# Editing a nanobody against a bacterial ferredoxin

The target, the ferredoxin subunit of 3-phenylpropionate/trans-cinnamate dioxygenase: MSNWTEVCALDDIDDEDVMRFDHNNHTYAVYRYNDKVYATDGLCTHEHVHLSDGLVMEHVIECPKHNGRFDIRDGRALGAPVCINLKTYPAKVEGGQVLVQLG

The starting binder, a 118-residue nanobody: QVQLVEYGGGSVQAGGYLRLSCVASGSIFSIHKTGWYRQAPGKERELVASILSYGITKYADSVKGRFTISRDNAKNTVYLQMNSLKPEDTAVYYCAARLWENLTKKYWGQGTQVTVSS

The site comprises target Val7, Cys8, the stretch from Asp11 to Asp22, and Ser52 to Val56. It spans strands, loops and short helical segments, and mixes acidic side chains with hydrophobic ones.

All structures and binding outcomes here are computed predictions, and none comes from an experiment. Residues are numbered sequentially along each chain, without an antibody numbering scheme. Every mutant is built from and compared with the current lead, the best design so far. At first this is the starting binder, which has no reliably modelled position on the target.

## K33F, R98I and W100R

Q: Do K33F, R98I and W100R give the binder better affinity than the current lead has?

A: No, predicted affinity is poorer. The edits make CDR1 position 33 and CDR3 position 98 hydrophobic and put a positive charge at CDR3 position 100. Neither design docks reliably, so contacts cannot explain the difference. The edits are dropped.

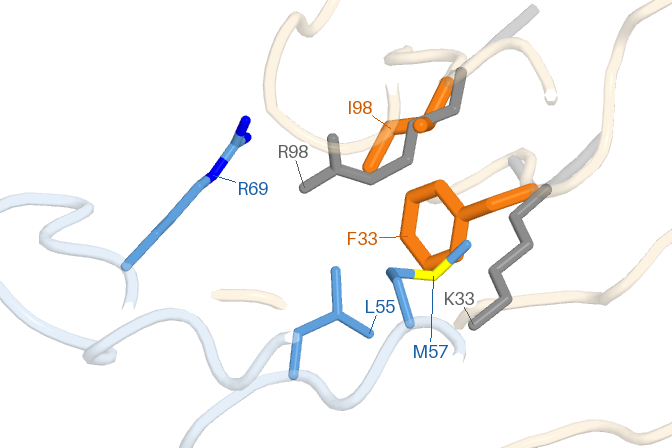
K33F and R98I near target Leu55, Met57 and Arg69, with the old binder laid onto the new pose, old side chains gray, new ones orange and target residues blue. Each close-up shows one of several predicted models, with close polar atoms joined by dashes; a bond that most other predictions lack is treated as absent in the text.

## H32R

Q: After H32R, how well does the binder bind?

A: Probably better than before. A defined pose emerges, in which CDR1 Arg32 forms a salt bridge with target Asp17, packs against Asp53 and hydrogen-bonds to the Gly54 backbone. Arginine is longer than histidine and dependably positive, which likely suits this acidic spot. The mutant becomes the current lead.

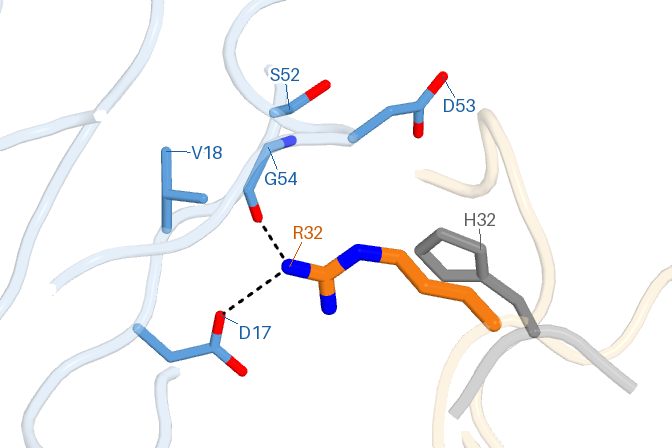
H32R with target Asp17, Asp53 and Gly54, the old binder laid onto the new pose.

## Y54D, R98A and L103P

Q: Does binding survive Y54D, R98A and L103P intact?

A: No, it is predicted to weaken sharply. In the current lead, CDR2 Tyr54 hydrogen-bonds to the target's Asp53 backbone. In CDR3, Arg98 pairs with target Asp17 and bonds to the Val18 backbone, while Leu103 rests on target Arg20. The mutant has no dependable pose. Adding an acid and removing a base may be costly against so acidic a surface, though the proline could also contribute.

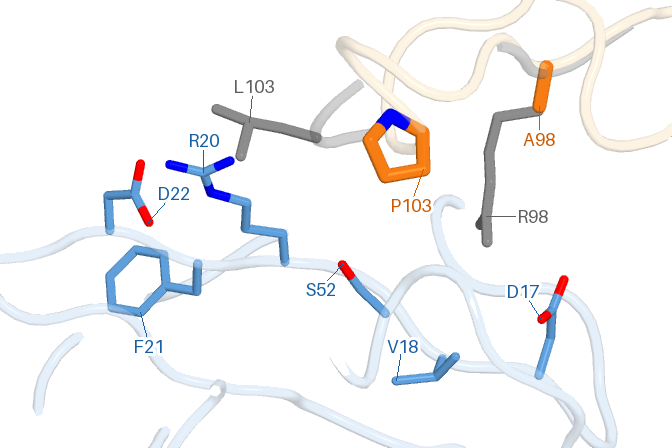
L103P and R98A laid onto the earlier pose, near target Asp17, Val18 and Arg20.

## L52P, K58R and T104H

Q: If L52P, K58R and T104H were made, would binding suffer?

A: Yes, it is expected to suffer badly. Before the edits, CDR2 Leu52 grazes target Leu55, CDR2 Lys58 hydrogen-bonds to the backbone of target Glu16 and Val56, and CDR3 Thr104 lies against target Met19. Afterwards the binder cannot be placed with confidence. Proline may distort CDR2, or the larger side chains may fit poorly. The current lead stays.

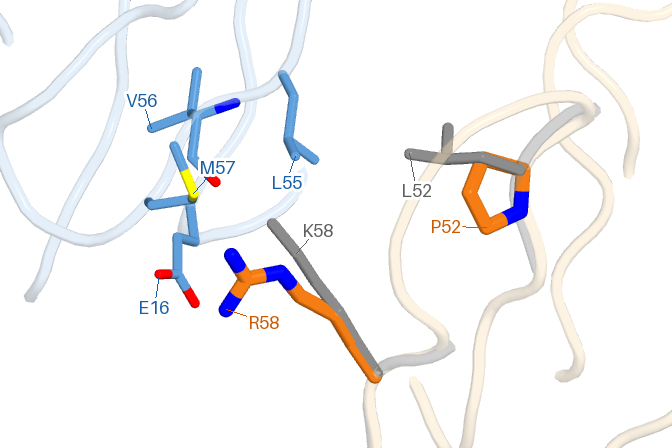
K58R and L52P laid onto the earlier pose, beside target Glu16, Leu55 and Val56.

## E101S

Q: Would the binder bind better or worse after E101S?

A: Much worse, by prediction. CDR3 Glu101 hydrogen-bonds through its backbone to target Asp53, but also holds its negative charge close to that aspartate. Serine should relieve the repulsion and leave the backbone available, yet the pose becomes uncertain. The contacts do not explain this loss, and Glu101 stays.

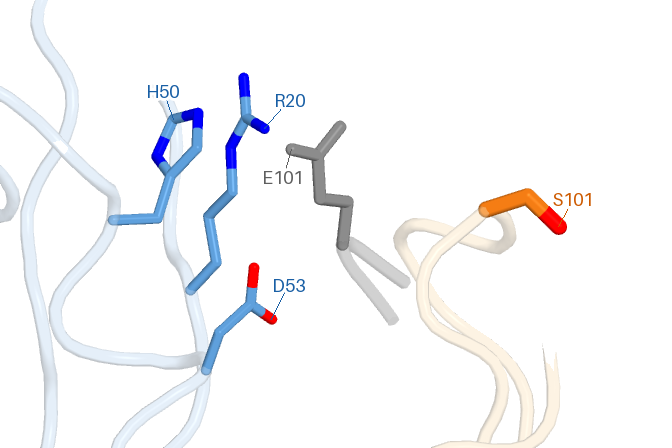
E101S laid onto the earlier pose, near target Arg20, His50 and Asp53.

## W100K, E101S and L103D

Q: Do W100K, E101S and L103D improve on the affinity of the current lead?

A: No, predicted affinity is about equal. All three edits lie in CDR3. Lys100 only brushes target Asp53, where tryptophan packs against it. Ser101 keeps the backbone hydrogen bond to that aspartate and adds another, while Asp103 gives up leucine's contact with target Arg20. Gains and losses may cancel, and the cost of E101S evidently depends on its neighbours. The edits are not kept.

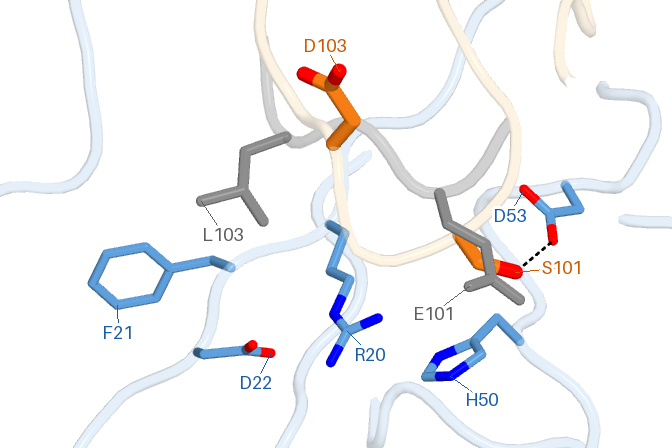
E101S and L103D with target Arg20, Asp22 and Asp53.

## K33H, I56M and W100R

Q: After K33H, I56M and W100R, how well does the binder bind?

A: Probably far less well. In the current lead, Lys33 forms salt bridges with both target Asp14 and Asp17, CDR2 Ile56 lightly touches target Leu55, and Trp100 leans on target Asp53. The mutant finds no settled position. Histidine is short and mostly neutral, so losing the double salt bridge is a plausible cause, although it is not tested alone.

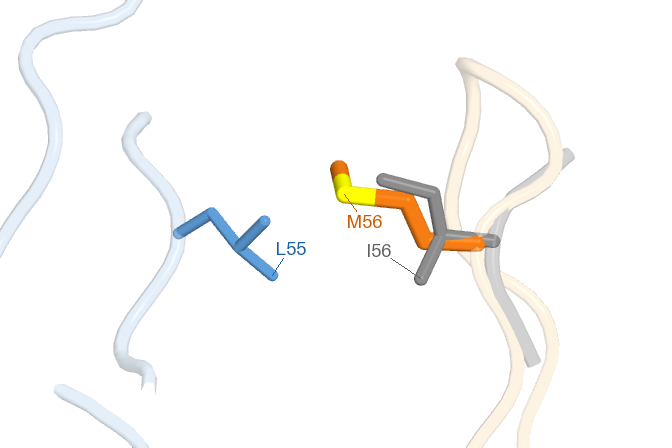
I56M laid onto the earlier pose, next to target Leu55.

## Y54L, L103R and T104V

Q: Does binding come through Y54L, L103R and T104V intact?

A: No, a large drop is predicted, with no reliable pose. Leu54 lacks the hydroxyl of Tyr54, which bonds to the target's Asp53 backbone. Arg103 would bring a like charge to target Arg20, and Val104 removes a hydroxyl beside target Met19. Repulsion is one possible cause among these, and all three edits are discarded.

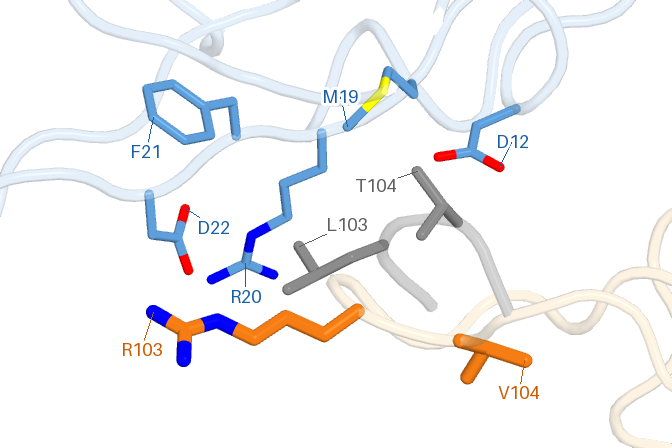
L103R and T104V laid onto the earlier pose, near target Met19, Arg20 and Phe21.

## L103F

Q: If L103F were made, would binding suffer?

A: Yes, it is predicted to suffer. Leu103 packs against target Arg20, whereas the phenylalanine mutant has no well-defined placement. Both side chains are hydrophobic, so the rigid ring may simply be the wrong shape here. The current lead stands.

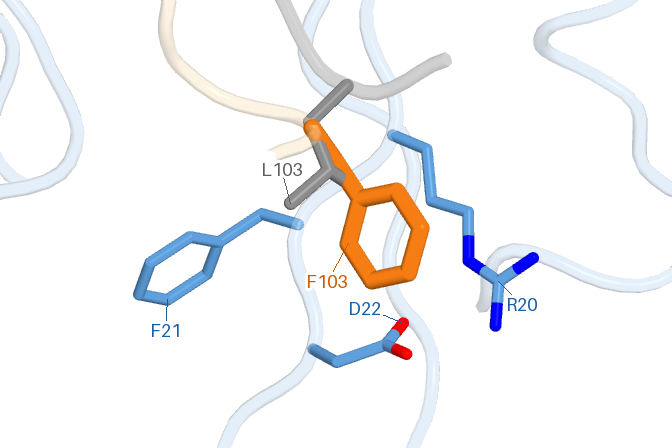
L103F with target Arg20, Phe21 and Asp22.

## W100K, L103M and T104P

Q: Would the binder bind better or worse after W100K, L103M and T104P?

A: Much better, by prediction. Where Leu103 meets only target Arg20, Met103 packs against target Val7, Met19 and Phe21 and makes a backbone-to-backbone hydrogen bond with Arg20. Pro104 keeps the contact with target Met19, and Lys100 the one with target Asp53.

Elsewhere, binder Arg32, Leu52 and Asn102 gain packing against target Ser52, Leu55 and Arg20 respectively. Binder Glu101 loses its backbone bond to target Asp53, and framework Glu44 no longer sits near the like charge of target Asp11.

Flexible methionine plausibly fits the hydrophobic patch while proline steadies the loop, but credit belongs to the three edits together. This mutant becomes the current lead.

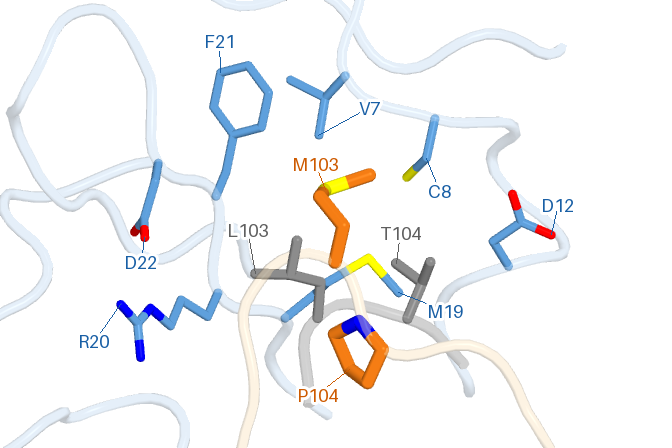
L103M and T104P with target Val7, Met19, Arg20 and Phe21.

## R32Y, R98P and K106L

Q: Do R32Y, R98P and K106L give better affinity than the current lead has?

A: No, predicted affinity is far poorer, and the pose is in doubt. The edits remove three positive charges. Arg32 pairs with target Asp17 and CDR3 Lys106 with target Asp14, while Arg98 now only skims target Asp12 and Met19. Neutral replacements cannot form those two salt bridges, which may account for the fall.

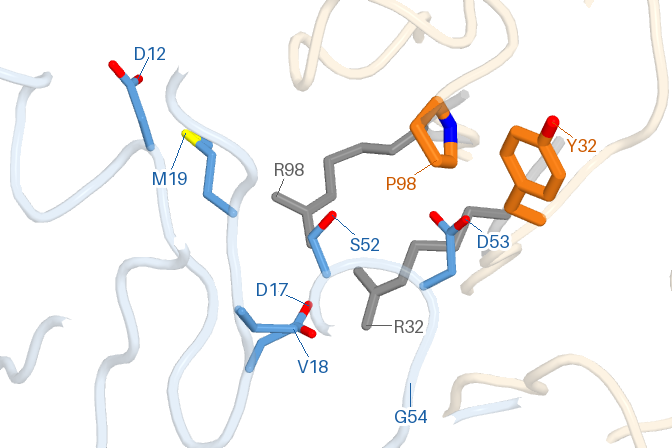
R32Y and R98P laid onto the earlier pose, near target Asp12, Asp17, Met19 and Asp53.

## Y54S, I56S and K106R

Q: After Y54S, I56S and K106R, how well does the binder bind?

A: Probably better than before. Ser54 gives up the packing that tyrosine has by now against target Pro64, while Ser56 still meets target Leu55. Arg106 retains the salt bridge to target Asp14 and adds a hydrogen bond to the Asp11 backbone. Binder Lys58 also gains packing against target Glu16. Arginine's extra hydrogen-bond donors may help, as may a slimmer CDR2. All three edits pass into the current lead.

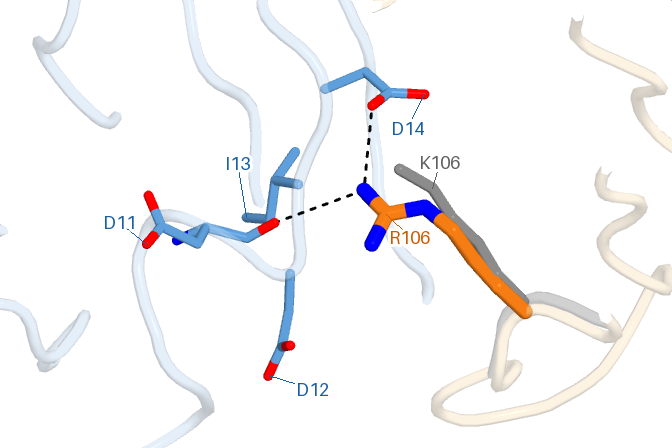
K106R with target Asp11, Asp12, Ile13 and Asp14.

## R32L

Q: Does binding survive R32L intact?

A: No, it is predicted to weaken greatly. Arg32 pairs with target Asp17, hydrogen-bonds to the Ser52 and Gly54 backbone, and packs against Ser52 and Asp53. Leucine's side chain offers neither charge nor hydrogen bonds, and the mutant docks unreliably. This single edit suggests that Arg32 anchors the interface, and arginine stays.

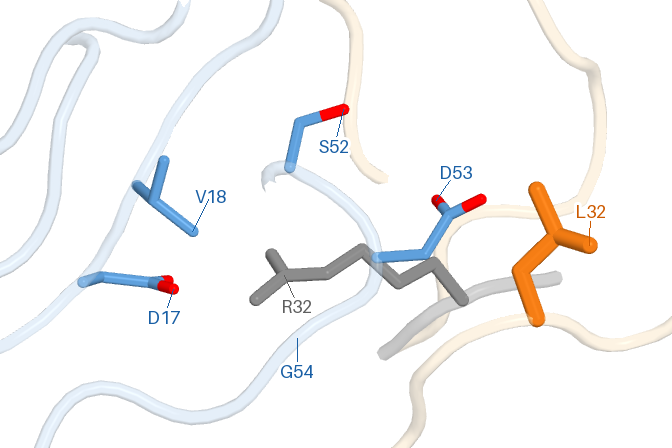
R32L with target Asp17, Ser52, Asp53 and Gly54.

## R32K, K33R and S56Q

Q: If R32K, K33R and S56Q were made, would binding suffer?

A: Yes, heavily in the prediction, although net charge is unchanged. Lys32 bonds to the backbone of target Val18 and Ser52 but misses the Asp17 salt bridge. Arg33 holds target Asp17 but loses Asp14. Gln56 still packs against target Leu55, while binder Lys58 loses its packing on target Glu16. The shape of each charged side chain seems to matter, and the edits are dropped.

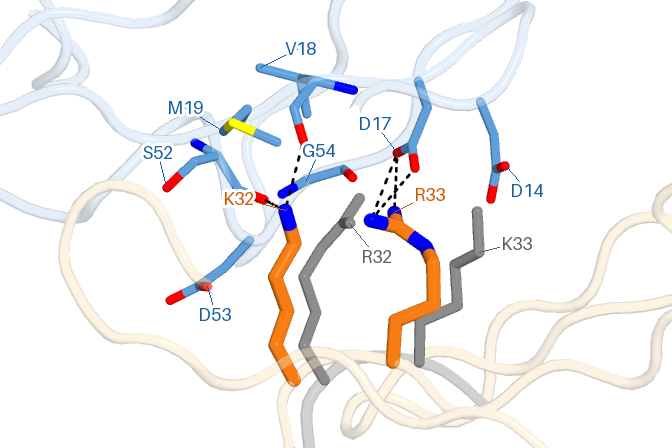
R32K and K33R with target Asp14, Asp17, Val18 and Ser52.

## R32Y, K100W and N102D

Q: Would the binder bind better or worse after R32Y, K100W and N102D?

A: Far worse, the model suggests, with no trustworthy pose. Tyr32 cannot form arginine's salt bridge, and Trp100 removes a positive charge beside target Asp53. CDR3 Asn102 packs against target Arg20 and Asp22 and bonds to the Asp22 backbone, so aspartate here could be repelled by that acid. The individual costs cannot be separated.

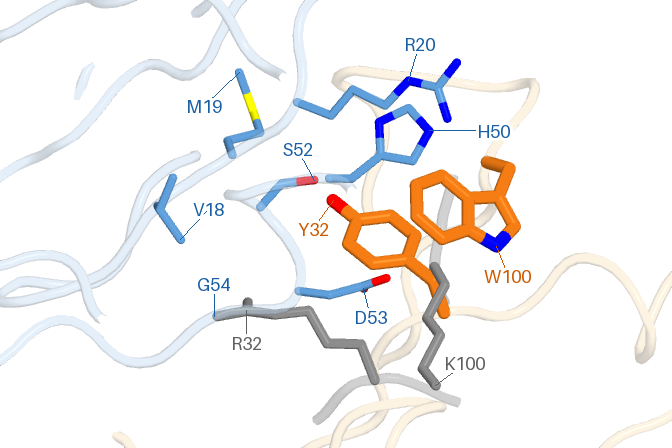
R32Y and K100W with target Arg20, Ser52, Asp53 and Gly54.

## K58Y

Q: Does K58Y give better affinity than the current lead has?

A: No, predicted affinity is much poorer. Lys58 packs against target Glu16, forms a salt bridge with it, and hydrogen-bonds to the backbone of Glu16 and Val56. With tyrosine, the binder's placement is uncertain. A neutral ring probably cannot replace a slim, charged side chain serving several partners, so lysine stays.

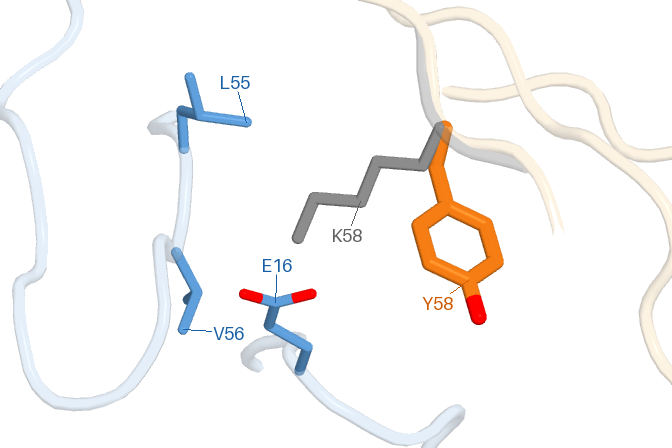
K58Y laid onto the earlier pose, beside target Glu16, Leu55 and Val56.

## R32Y, M103L and P104N

Q: After R32Y, M103L and P104N, how well does the binder bind?

A: Probably far less well. The edits disturb both Arg32's polar network and the packing of Met103 and Pro104 around target Met19, and no clear pose remains. Every mutant carrying Tyr32 fares badly, so the cost of the two CDR3 edits is unknown.

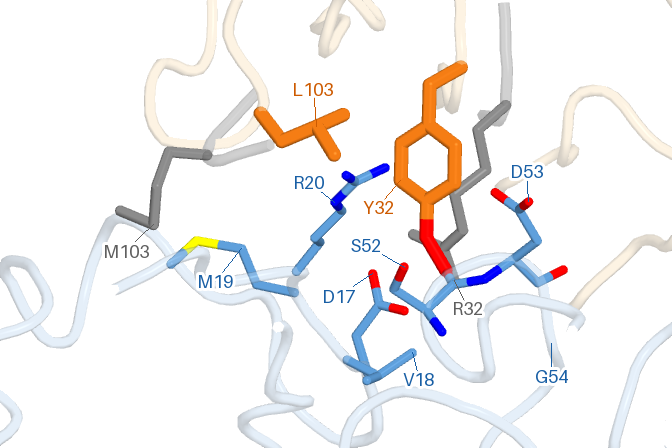
R32Y and M103L with target Asp17, Met19, Arg20 and Asp53.

## R32H

Q: Does binding survive R32H intact?

A: No, it is predicted to weaken. His32 still bonds to the target's Ser52 backbone and packs against Asp53, but loses the Asp17 salt bridge and the Gly54 bond. Binder Arg98 leaves the target's Asp12 backbone to pair with Asp17 and bond to the Val18 backbone. This may partly compensate, but the current lead keeps arginine.

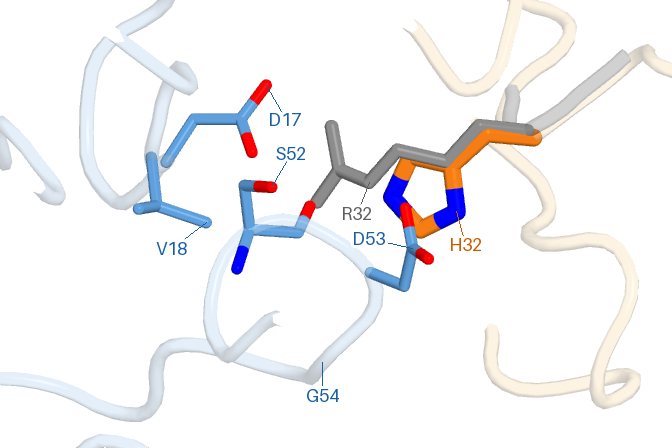
R32H with target Asp17, Ser52, Asp53 and Gly54.

## What the predictions favor

The best design overall carries H32R, Y54S, I56S, W100K, L103M, T104P and K106R. It has a confidently modelled interface and is predicted to bind far better than the starting binder.

Its sequence: QVQLVEYGGGSVQAGGYLRLSCVASGSIFSIRKTGWYRQAPGKERELVASILSSGSTKYADSVKGRFTISRDNAKNTVYLQMNSLKPEDTAVYYCAARLKENMPKRYWGQGTQVTVSS

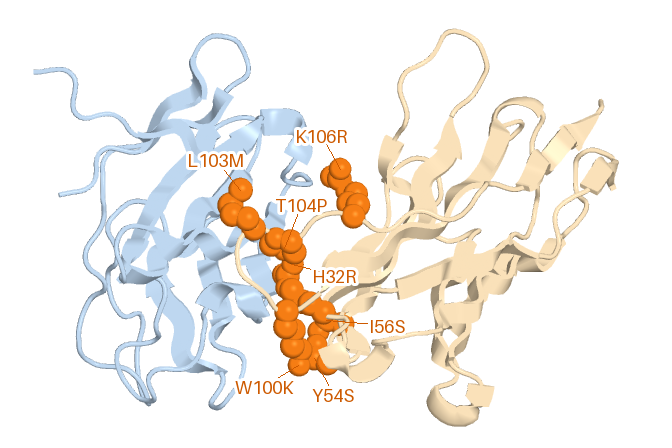
The final complex, with the target pale blue, the binder pale orange and side chains that differ from the start as orange spheres.

The predictions favor well-placed positive charges against the target's acids. Single edits support Arg32, which links target Asp17 to the Ser52 to Gly54 backbone, and Lys58, which holds target Glu16. Binder Lys33 bridges target Asp14 and Asp17, and Arg106 also pairs with Asp14, though both are tested only in combinations. Framework Tyr37 and Leu47 pack against that same aspartate.

At the target's Val7, Met19 and Phe21 patch, the models favor flexible, hydrophobic Met103 with Pro104 beside it. Neutral, polar Asn102 meets target Arg20 and Asp22, Lys100 rests on target Asp53, and Arg98 bonds to the target's Asp12 backbone. In CDR2, Leu52 and Ser56 cover target Leu55, and small side chains suffice at 54 and 56.

The predictions argue against leucine or histidine at binder position 32, tyrosine at 58 and, in the one background tested, phenylalanine at 103. They also suggest caution about removing positive charges or treating lysine and arginine as interchangeable in CDR1.